# Tuning a helical minibinder against a PTS EIIA component

The binder covers a largely nonpolar surface, formed by helices and loops and dotted with charged side chains, on the ascorbate-specific PTS system EIIA component from Bacillota.

Target sequence: MILDMLKKENVQILDHVDDWKEAITVSLRSLEEQGYVTPDYAKGIIDITNEMGPYYVLTDDVALIHGRPETGVLKKQLAVTVLRKPIKFSEDGKPVRLLVALAATDSESHMSVIQTLAQLFMDEEALKELIQAETAEDVYEYLLVSLYHS

Starting design, a 94-residue minibinder: SIEEVLEKILFLMEVIEEYMAIIEVLRKMARKIGRKPDDDGDDDDDDVDADADDRRYERIASMIENLAENIRDLLRQIREIAEELRELLEEAEQ

This is the structural model for those sequences.
């Protein structure tokens, strides 16, 4: 269940990041520290982005940071980072304020979680609440409630 | 190298599969909005619900269109990389 993949300590709000590489790095840092992914996972996503572009930027405001499970995922987990100052993953790209990092251990759970998050992101009010939240705990609580009905 | 080119193609195909899976669920969401039992074209009785449904439908439609365009771009990239692969294979046979 996607709810089992979200912990309070994996939710953060940051003022800004320097660039898209840092965005990927900070969005996965707590998952690396807690043993959900290896450092190769973030490196792989950055390498793919350099070669093929930011495939994980799905809509305005949101990046669903993910790579292939075999590139360094040890246990499934989500991490969420809200940026006060938006960043772009390409020159002409959309500004992003919400980074949702996905670590999934197999292709089927990977796809199911992506589909669930994509549906959530169609709710503009939910996105606004997440992006405008004052504290990381507020982000966590709102996201938990939003995913409960999925 | 030939192996690196193949890995690029396979990854792009995986991304296309992800976009298609997202489109699938978004189309289901859009159909639910469009298939309301009392959809007789008279929306002036419940403007708040109709406005929210319209905005959500438009957001879903826009996302589907963006994903479809991204898929077309990825297919163009795959075609270009496949031509590179063909050239590498011809060189290896000489």
């Amino acid at each position: 269940m996607i709810l089992d993949m979200l912990k309070k300590e994996n939710v953060q709000i940051l003022d800004h990041v320097d660039d898209w590489k840092e965005a990927i790095t900070v969005s996965l840092r707590s998952l690396e520290e807690q043993g959900y992914v290896t450092p190769d996972y973030a490196k792989g996503i950055i390498d793919i982005t350099n070669e093929m572009g930011p495939y994980y930027v799905l809509t305005d405001d949101v990046a669903l940071i993910h790579g292939r499970p075999e590139t360094g995922v040890l246990k499934k987990q989500l991490a969420v980072t809200v940026l006060r100052k938006p960043i772009k993953f390409s020159e002409d790209g959309k500004p992003v304020r919400l980074l949702v990092a996905l670590a999934a251990t197999d292709s089927e759970s990977h796809m199911s979680v992506i589909q669930t998050l994509a549906q959530l992101f169609m709710d503009e009010e939910a996105l606004k609440e997440l992006i405008q939240a004052e504290t990381a705990e507020d982000v966590y609580e709102y996201l938990l409630v939003s995913l409960y009905h999925s | 190298s030939i192996e690196e080119v193949l890995e690029k193609i396979l990854f792009l195909m995986e991304v296309i599969e992800e976009y298609m899976a997202i489109i699938e669920v978004l189309r289901k969401m859009a159909r639910k909005i469009g298939r309301k039992p009392d959809d007789d074209g008279d929306d002036d009785d419940d403007d708040v619900d109709a406005d929210a449904d319209d905005r959500r439908y438009e957001r879903i439609a826009s996302m589907i269109e963006n994903l479809a365009e991204n898929i077309r771009d990825l297919l163009r990239q795959i075609r270009e990389i496949a031509e590179e692969l063909r050239e590498l294979l011809e060189e290896a046979e000489q």

All structures and changes in binding described here are predictions, not measurements. Each trial mutates the best design so far and is compared with it. Mutated residues always belong to the binder.

## Trial 1: K8→I, F11→V, I22→M

What happens when helix 1 takes K8→I, F11→V and I22→M? The calculation strongly disfavors them. Originally K8 touches target M52, F11 lies against target I48, M52, Y55 and R68, and I22 meets target L58, I114 and A118. Valine would fill less space than the ring, but the mutant has no reliable placement, so the cause stays open.

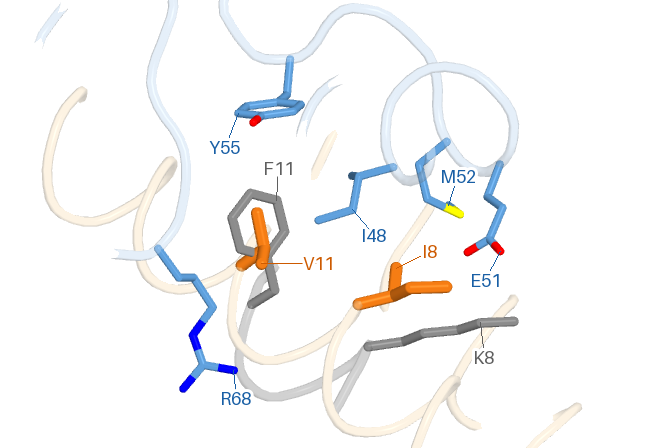
Binder F11→V and K8→I near target I48, M52, Y55 and R68, with old side chains gray, new ones orange and target residues blue. Throughout, dashed lines are the polar contacts of just the one model drawn; a bond that most other predictions lack is treated as absent in the text.

## Trial 2: V15→L, V25→I

How do V15→L and V25→I, each adding a carbon on helix 1, fare? They are disfavored. Position 15 still meets target Y55, and position 25 target Q115 and Q119. However, binder A21 loses its packing and backbone hydrogen bond with target Q115, and binder I22 leaves target L58. Extra bulk may shift the helix.

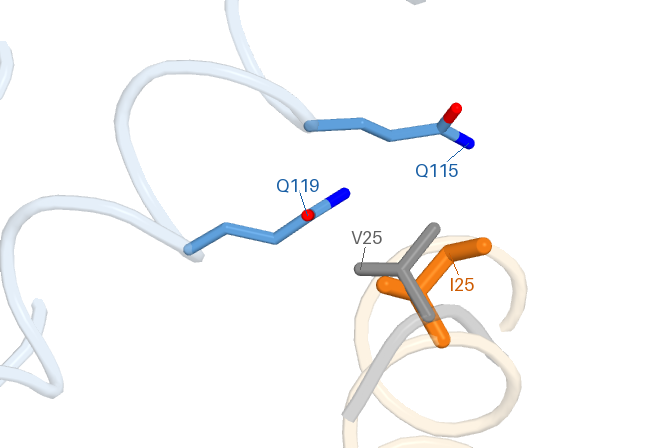
Binder V25→I beside target Q115 and Q119.

## Trial 3: F11→L, E14→L

What do the helix 1 leucines F11→L and E14→L do? The calculation sees little difference, and they are not kept. L11 holds target I48 and M52 but gives up Y55 and R68, while L14 touches target R68 as the glutamate did. New contacts, from binder V15 to target M52 and binder E17 to target M111, may compensate.

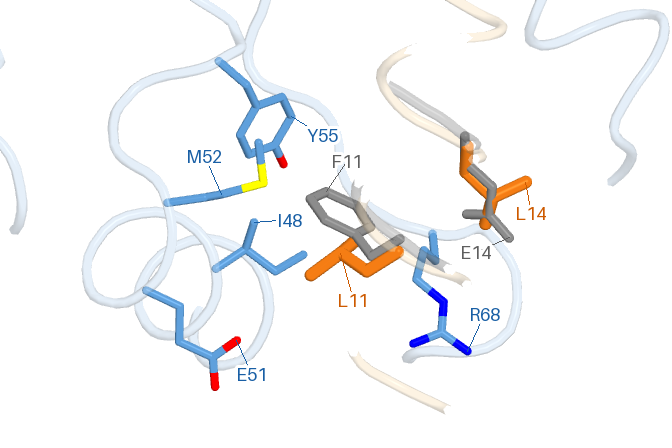
Binder F11→L and E14→L with target I48, M52, Y55 and R68.

## Trial 4: V25→I, R59→H

What if V25→I accompanies R59→H on helix 2? The pair is disfavored by the calculation. H59 keeps arginine's hydrogen bond to the target F121 backbone and its packing on target M122 and E124, but not the E124 salt bridge. I25 keeps its partners, while binder A21 again leaves target Q115. Either mutation could be responsible.

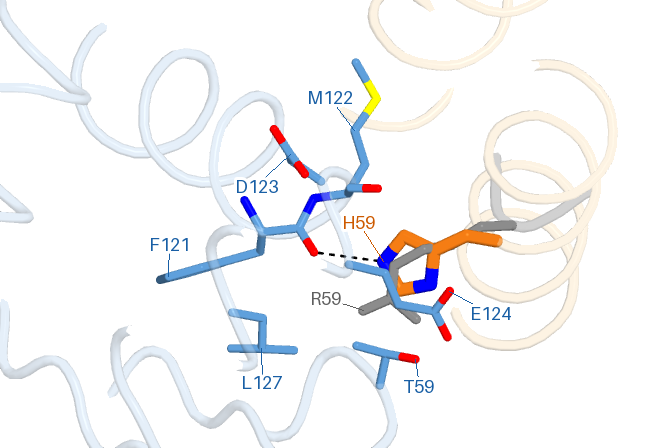
Binder R59→H near target F121, M122 and E124.

## Trial 5: Y19→N, V25→I, D51→R

How does the design respond to Y19→N, V25→I and D51→R? The calculation disfavors them heavily. Binder Y19, on helix 1, hydrogen-bonds to the target Y55 backbone, which the shorter asparagine apparently cannot reach. I25 loses target Q119, and binder A21 again loses target Q115. Binder position 51, on helix 2, makes no lasting contact in either form.

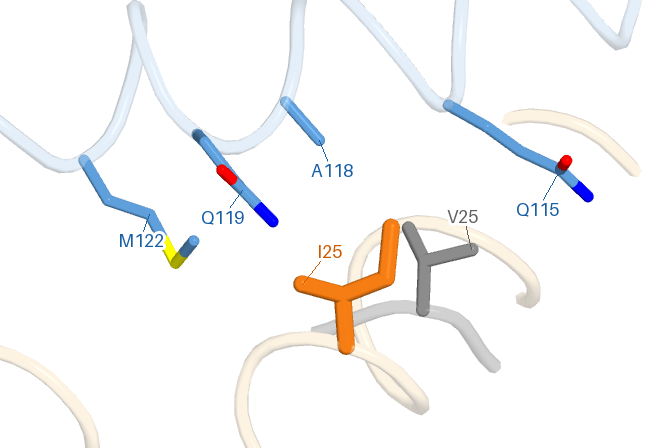
Binder V25→I among target Q115, A118, Q119 and M122.

## Trial 6: F11→Y, R59→Y

What comes of the tyrosines F11→Y and R59→Y? They are disfavored. Y11 retains target I48 and R68 but loses M52 and Y55, perhaps because its hydroxyl displaces the ring. Y59 rests on target M122 and E124 without arginine's hydrogen bond or salt bridge. Binder I60 and M63 also lose nonpolar contacts.

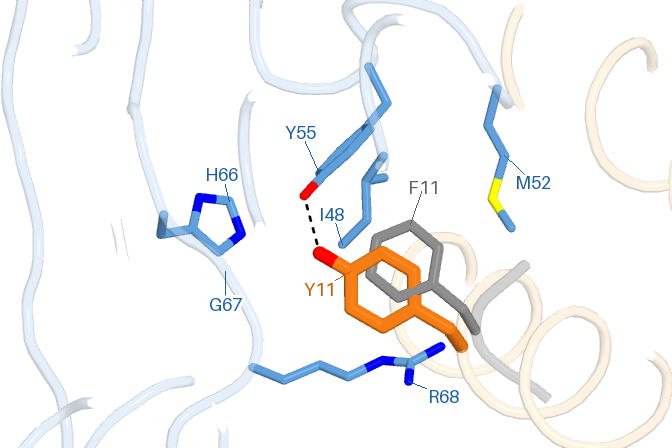
Binder F11→Y near target I48, M52, Y55 and R68.

## Trial 7: E18→R, R59→I, L67→M

How are E18→R, R59→I and L67→M judged? They are strongly disfavored, and no dependable complex is predicted. Binder E18, on helix 1, hydrogen-bonds to target H66 and H110 and lies against M111 and I114, a pocket that may not suit a long cation. Isoleucine also removes R59's polar group, while L67, on helix 2, only grazed target L58. Their effects cannot be separated.

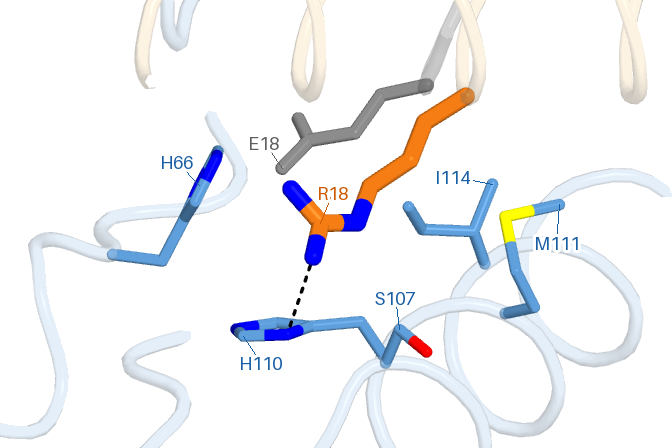
Binder E18→R by target H66, H110, M111 and I114.

## Trial 8: E14→D, L26→M, N66→V

What follows from E14→D and L26→M on helix 1, with N66→V on helix 2? The calculation disfavors the set. The shorter D14 leaves target R68, V66 drops a marginal contact with target K94, and M26 meets target M122 as leucine did. Binder R59 also slips off target M122, and binder M63 off target L58, suggesting that helix 2 sits less snugly.

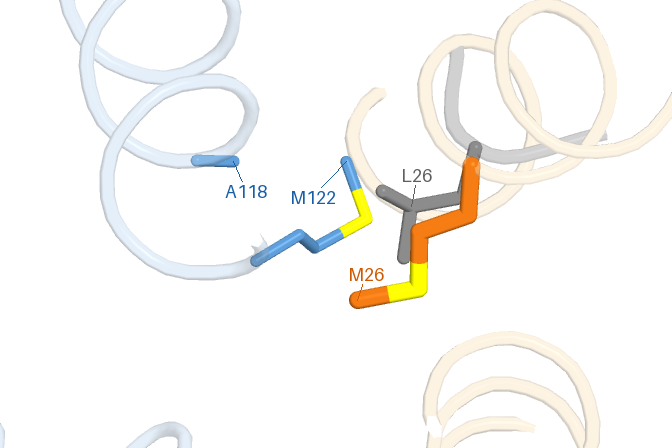
Binder L26→M beside target A118 and M122.

## Trial 9: L74→N, I81→K

What about the polar mutations L74→N and I81→K on helix 2? The calculation favors them, and both are carried forward in the new best design so far. Neither original residue steadily touched the target. Now K81 forms a salt bridge with target E51, N74 brushes target M52, and binder Q77 settles against M52 as binder K8 leaves it. The charge pair is a plausible explanation, though it is not tested alone.

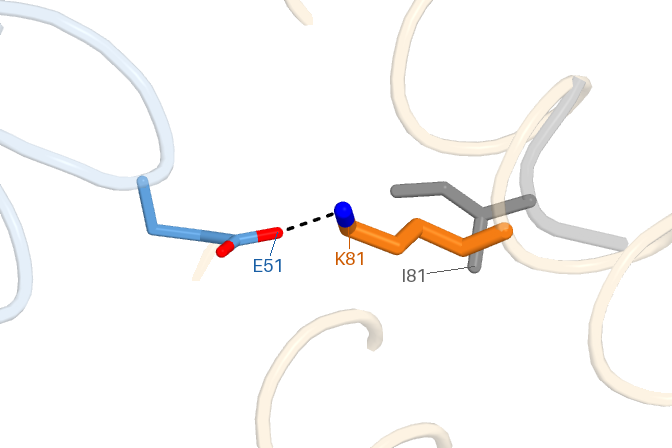
Binder I81→K with target E51.

## Trial 10: I22→P, V25→I, R59→W

How do I22→P, V25→I and R59→W turn out? They are disfavored by a wide margin. Proline lacks the backbone NH that a helix needs, and P22 loses target L58. I25 loses target Q119, and binder A21's hydrogen bond to Q115 disappears again. W59 spreads across target F121 through E124 but forfeits the hydrogen bond to F121.

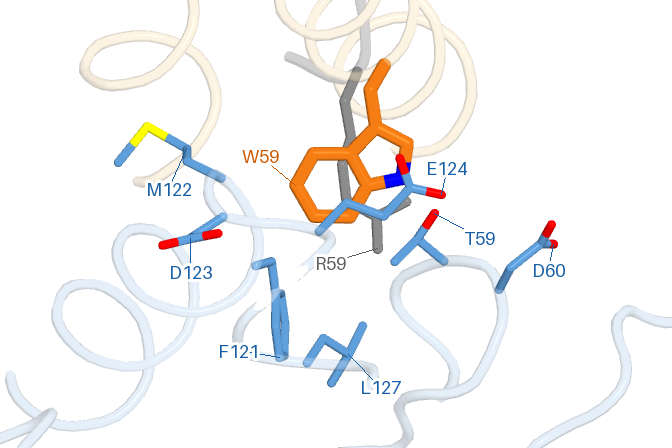
Binder R59→W against target F121, M122, D123 and E124.

## Trial 11: F11→E, I22→L

What is the effect of F11→E with I22→L? The calculation strongly disfavors it. E11 forms a salt bridge with target R68 but abandons the ring's nonpolar partners. L22 keeps target I114 and trades L58 and A118 for Q115, while binder E18 loses target H110 and I114. The charge pair seemingly cannot repay this disruption.

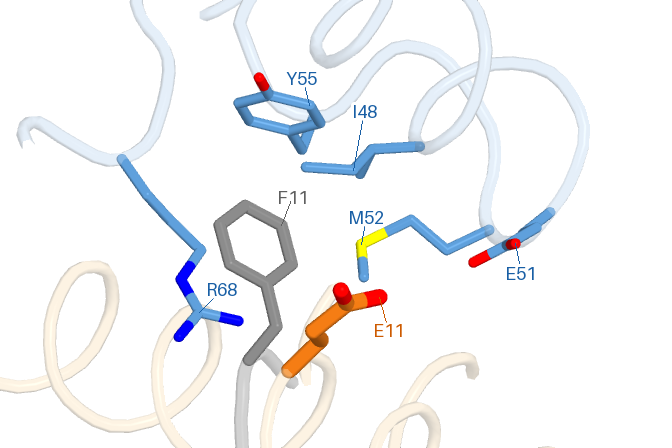
Binder F11→E near target I48, M52, Y55 and R68.

## Trial 12: E14→D, L26→F

Where do E14→D and L26→F leave the design? They are neither favored nor disfavored, and are not kept. D14 gives up what is now only a faint contact with target R68. The larger F26 reaches target A118 as well as M122, but binder M63 loses target L58, and binder R56 its salt bridge with target D123. Gains and losses may cancel.

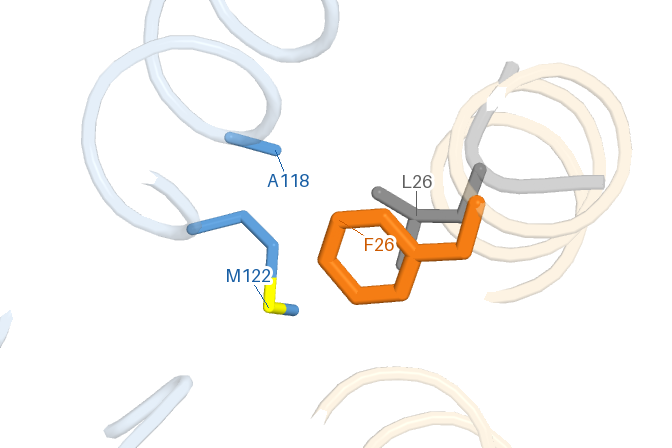
Binder L26→F with target A118 and M122.

## Trial 13: Y19→W, A21→T

How does helix 1 take Y19→W and A21→T? Both together are disfavored by the calculation. W19 rests on target Y55 but, lacking tyrosine's hydroxyl, makes no hydrogen bond to its backbone. The branched T21 still touches target M111 and Q115, without alanine's backbone hydrogen bond. Packing seems a poor substitute for these bonds.

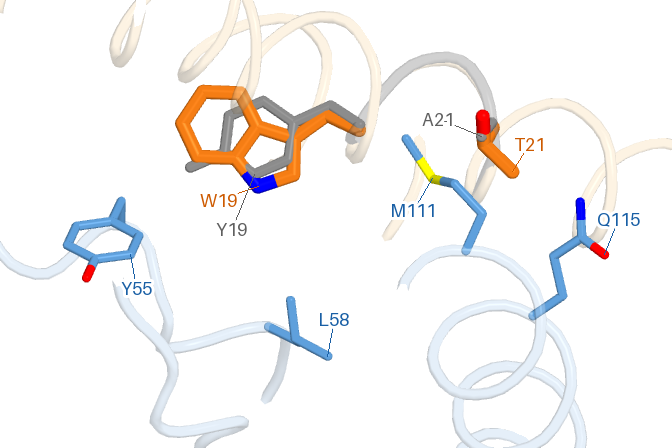
Binder A21→T and Y19→W with target Y55, M111 and Q115.

## Trial 14: E7→D, E14→H, E18→K

What results from changing the helix 1 glutamates by E7→D, E14→H and E18→K? The calculation disfavors the combination. D7 grazes target R68 as before, while H14 loses its slight contact there. K18 keeps the pocket's packing and the hydrogen bond to target H66, but not the one to H110. Positive charge may be unwelcome beside these histidines.

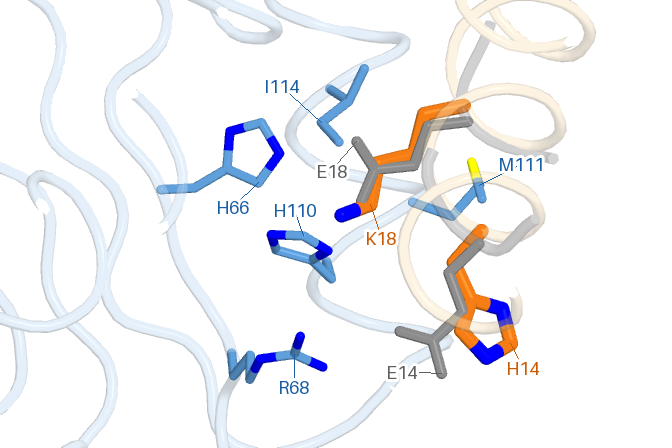
Binder E18→K and E14→H near target H66, R68, H110, M111 and I114.

## Trial 15: K8→Y, F11→L, E18→D

How do K8→Y, F11→L and E18→D compare? They are sharply disfavored. Y8 replaces lysine's salt bridge to target E51 with hydrogen bonds to the E51 and M52 backbone. L11 now touches only target R68. D18 still hydrogen-bonds to both target histidines but no longer packs against H66 or M111. Since L11 is tolerated in trial 3, the other mutations or the combination probably matter.

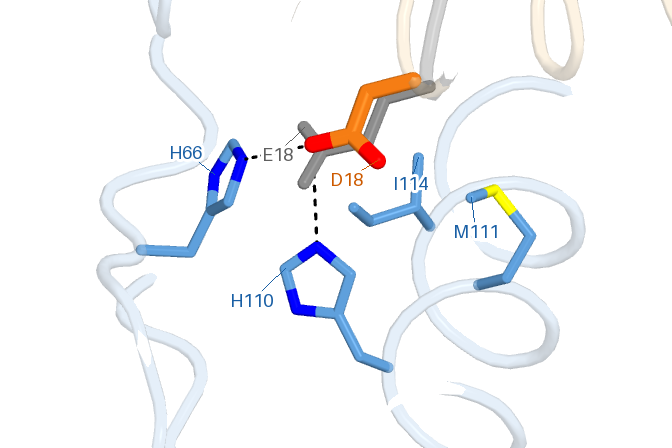
Binder E18→D with target H66, H110, M111 and I114.

## Trial 16: E18→Y, A21→L

What do the bulkier E18→Y and A21→L bring? The calculation disfavors them. Y18 gains target L58 but loses M111 and the hydrogen bonds to the histidines. L21 adds target I114 but loses the backbone bond to Q115. Binder R59 also releases target F121 and M122, so crowding may shift the whole binder.

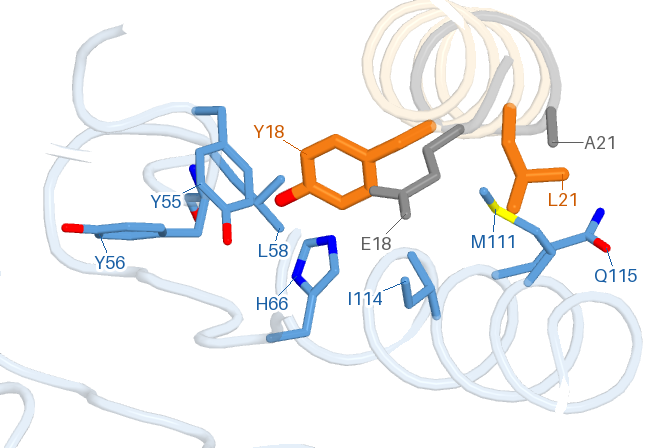
Binder E18→Y and A21→L among target L58, H66, M111, I114 and Q115.

## Trial 17: E7→Q, E18→M, R59→H

What happens with E7→Q, E18→M and R59→H? They are favored by the calculation, and all are kept. Q7 turns a glancing contact with target R68 into a hydrogen bond. M18 gives up the histidine hydrogen bonds but still lies against target H66, M111 and I114, plausibly avoiding the cost of burying a charge. H59 hydrogen-bonds to target E124 instead of the F121 backbone and leaves M122. No mutation earns sole credit, and R59→H also appears in the disfavored trial 4.

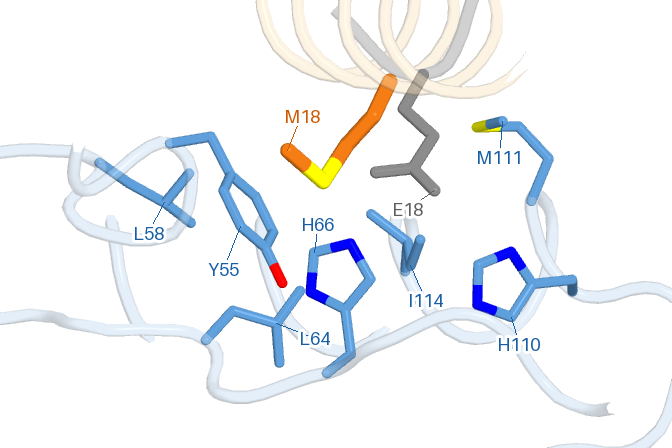
Binder E18→M near target H66, H110, M111 and I114.

## The resulting design

The overall best combines E7→Q, E18→M, R59→H, L74→N and I81→K. It is favored over the start, and its interface is predicted with confidence.

Final sequence: SIEEVLQKILFLMEVIEMYMAIIEVLRKMARKIGRKPDDDGDDDDDDVDADADDRRYEHIASMIENLAENIRDNLRQIREKAEELRELLEEAEQ

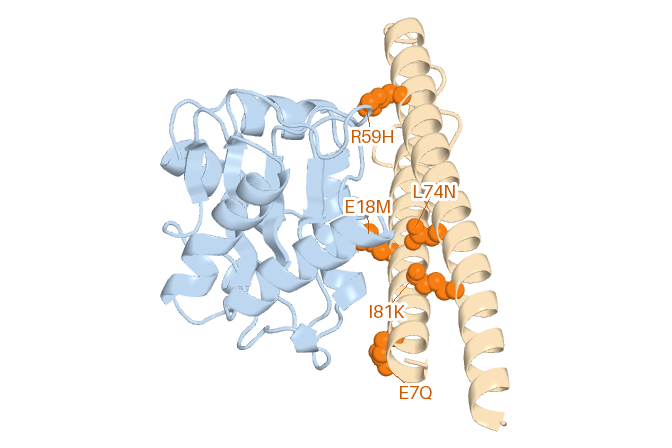
The final complex, with the target pale blue, the binder pale orange and side chains that differ from the start as orange spheres.

## What this target wants

The predictions favor a nonpolar ridge along binder helix 1: F11 against target I48, Y55 and R68, V15 against Y55, flexible M18 against H66, M111 and I114, and I22 against L58, I114 and A118. Binder L26, M29 and M63 cover target M122. Designs keeping binder Y19, A21 and V25 fare best, apparently preserving hydrogen bonds to target Y55 and Q115.

At the edges, the predictions favor polar partners: binder K8 and K81 for target E51, Q7 for target R68, and H59 for target E124.

Because mutations come in groups, the cautions are inferences. The predictions argue against isoleucine at binder position 25, larger residues at 21, replacing Y19 or I22, valine, tyrosine or glutamate at 11, and positive, short or aromatic side chains at 18.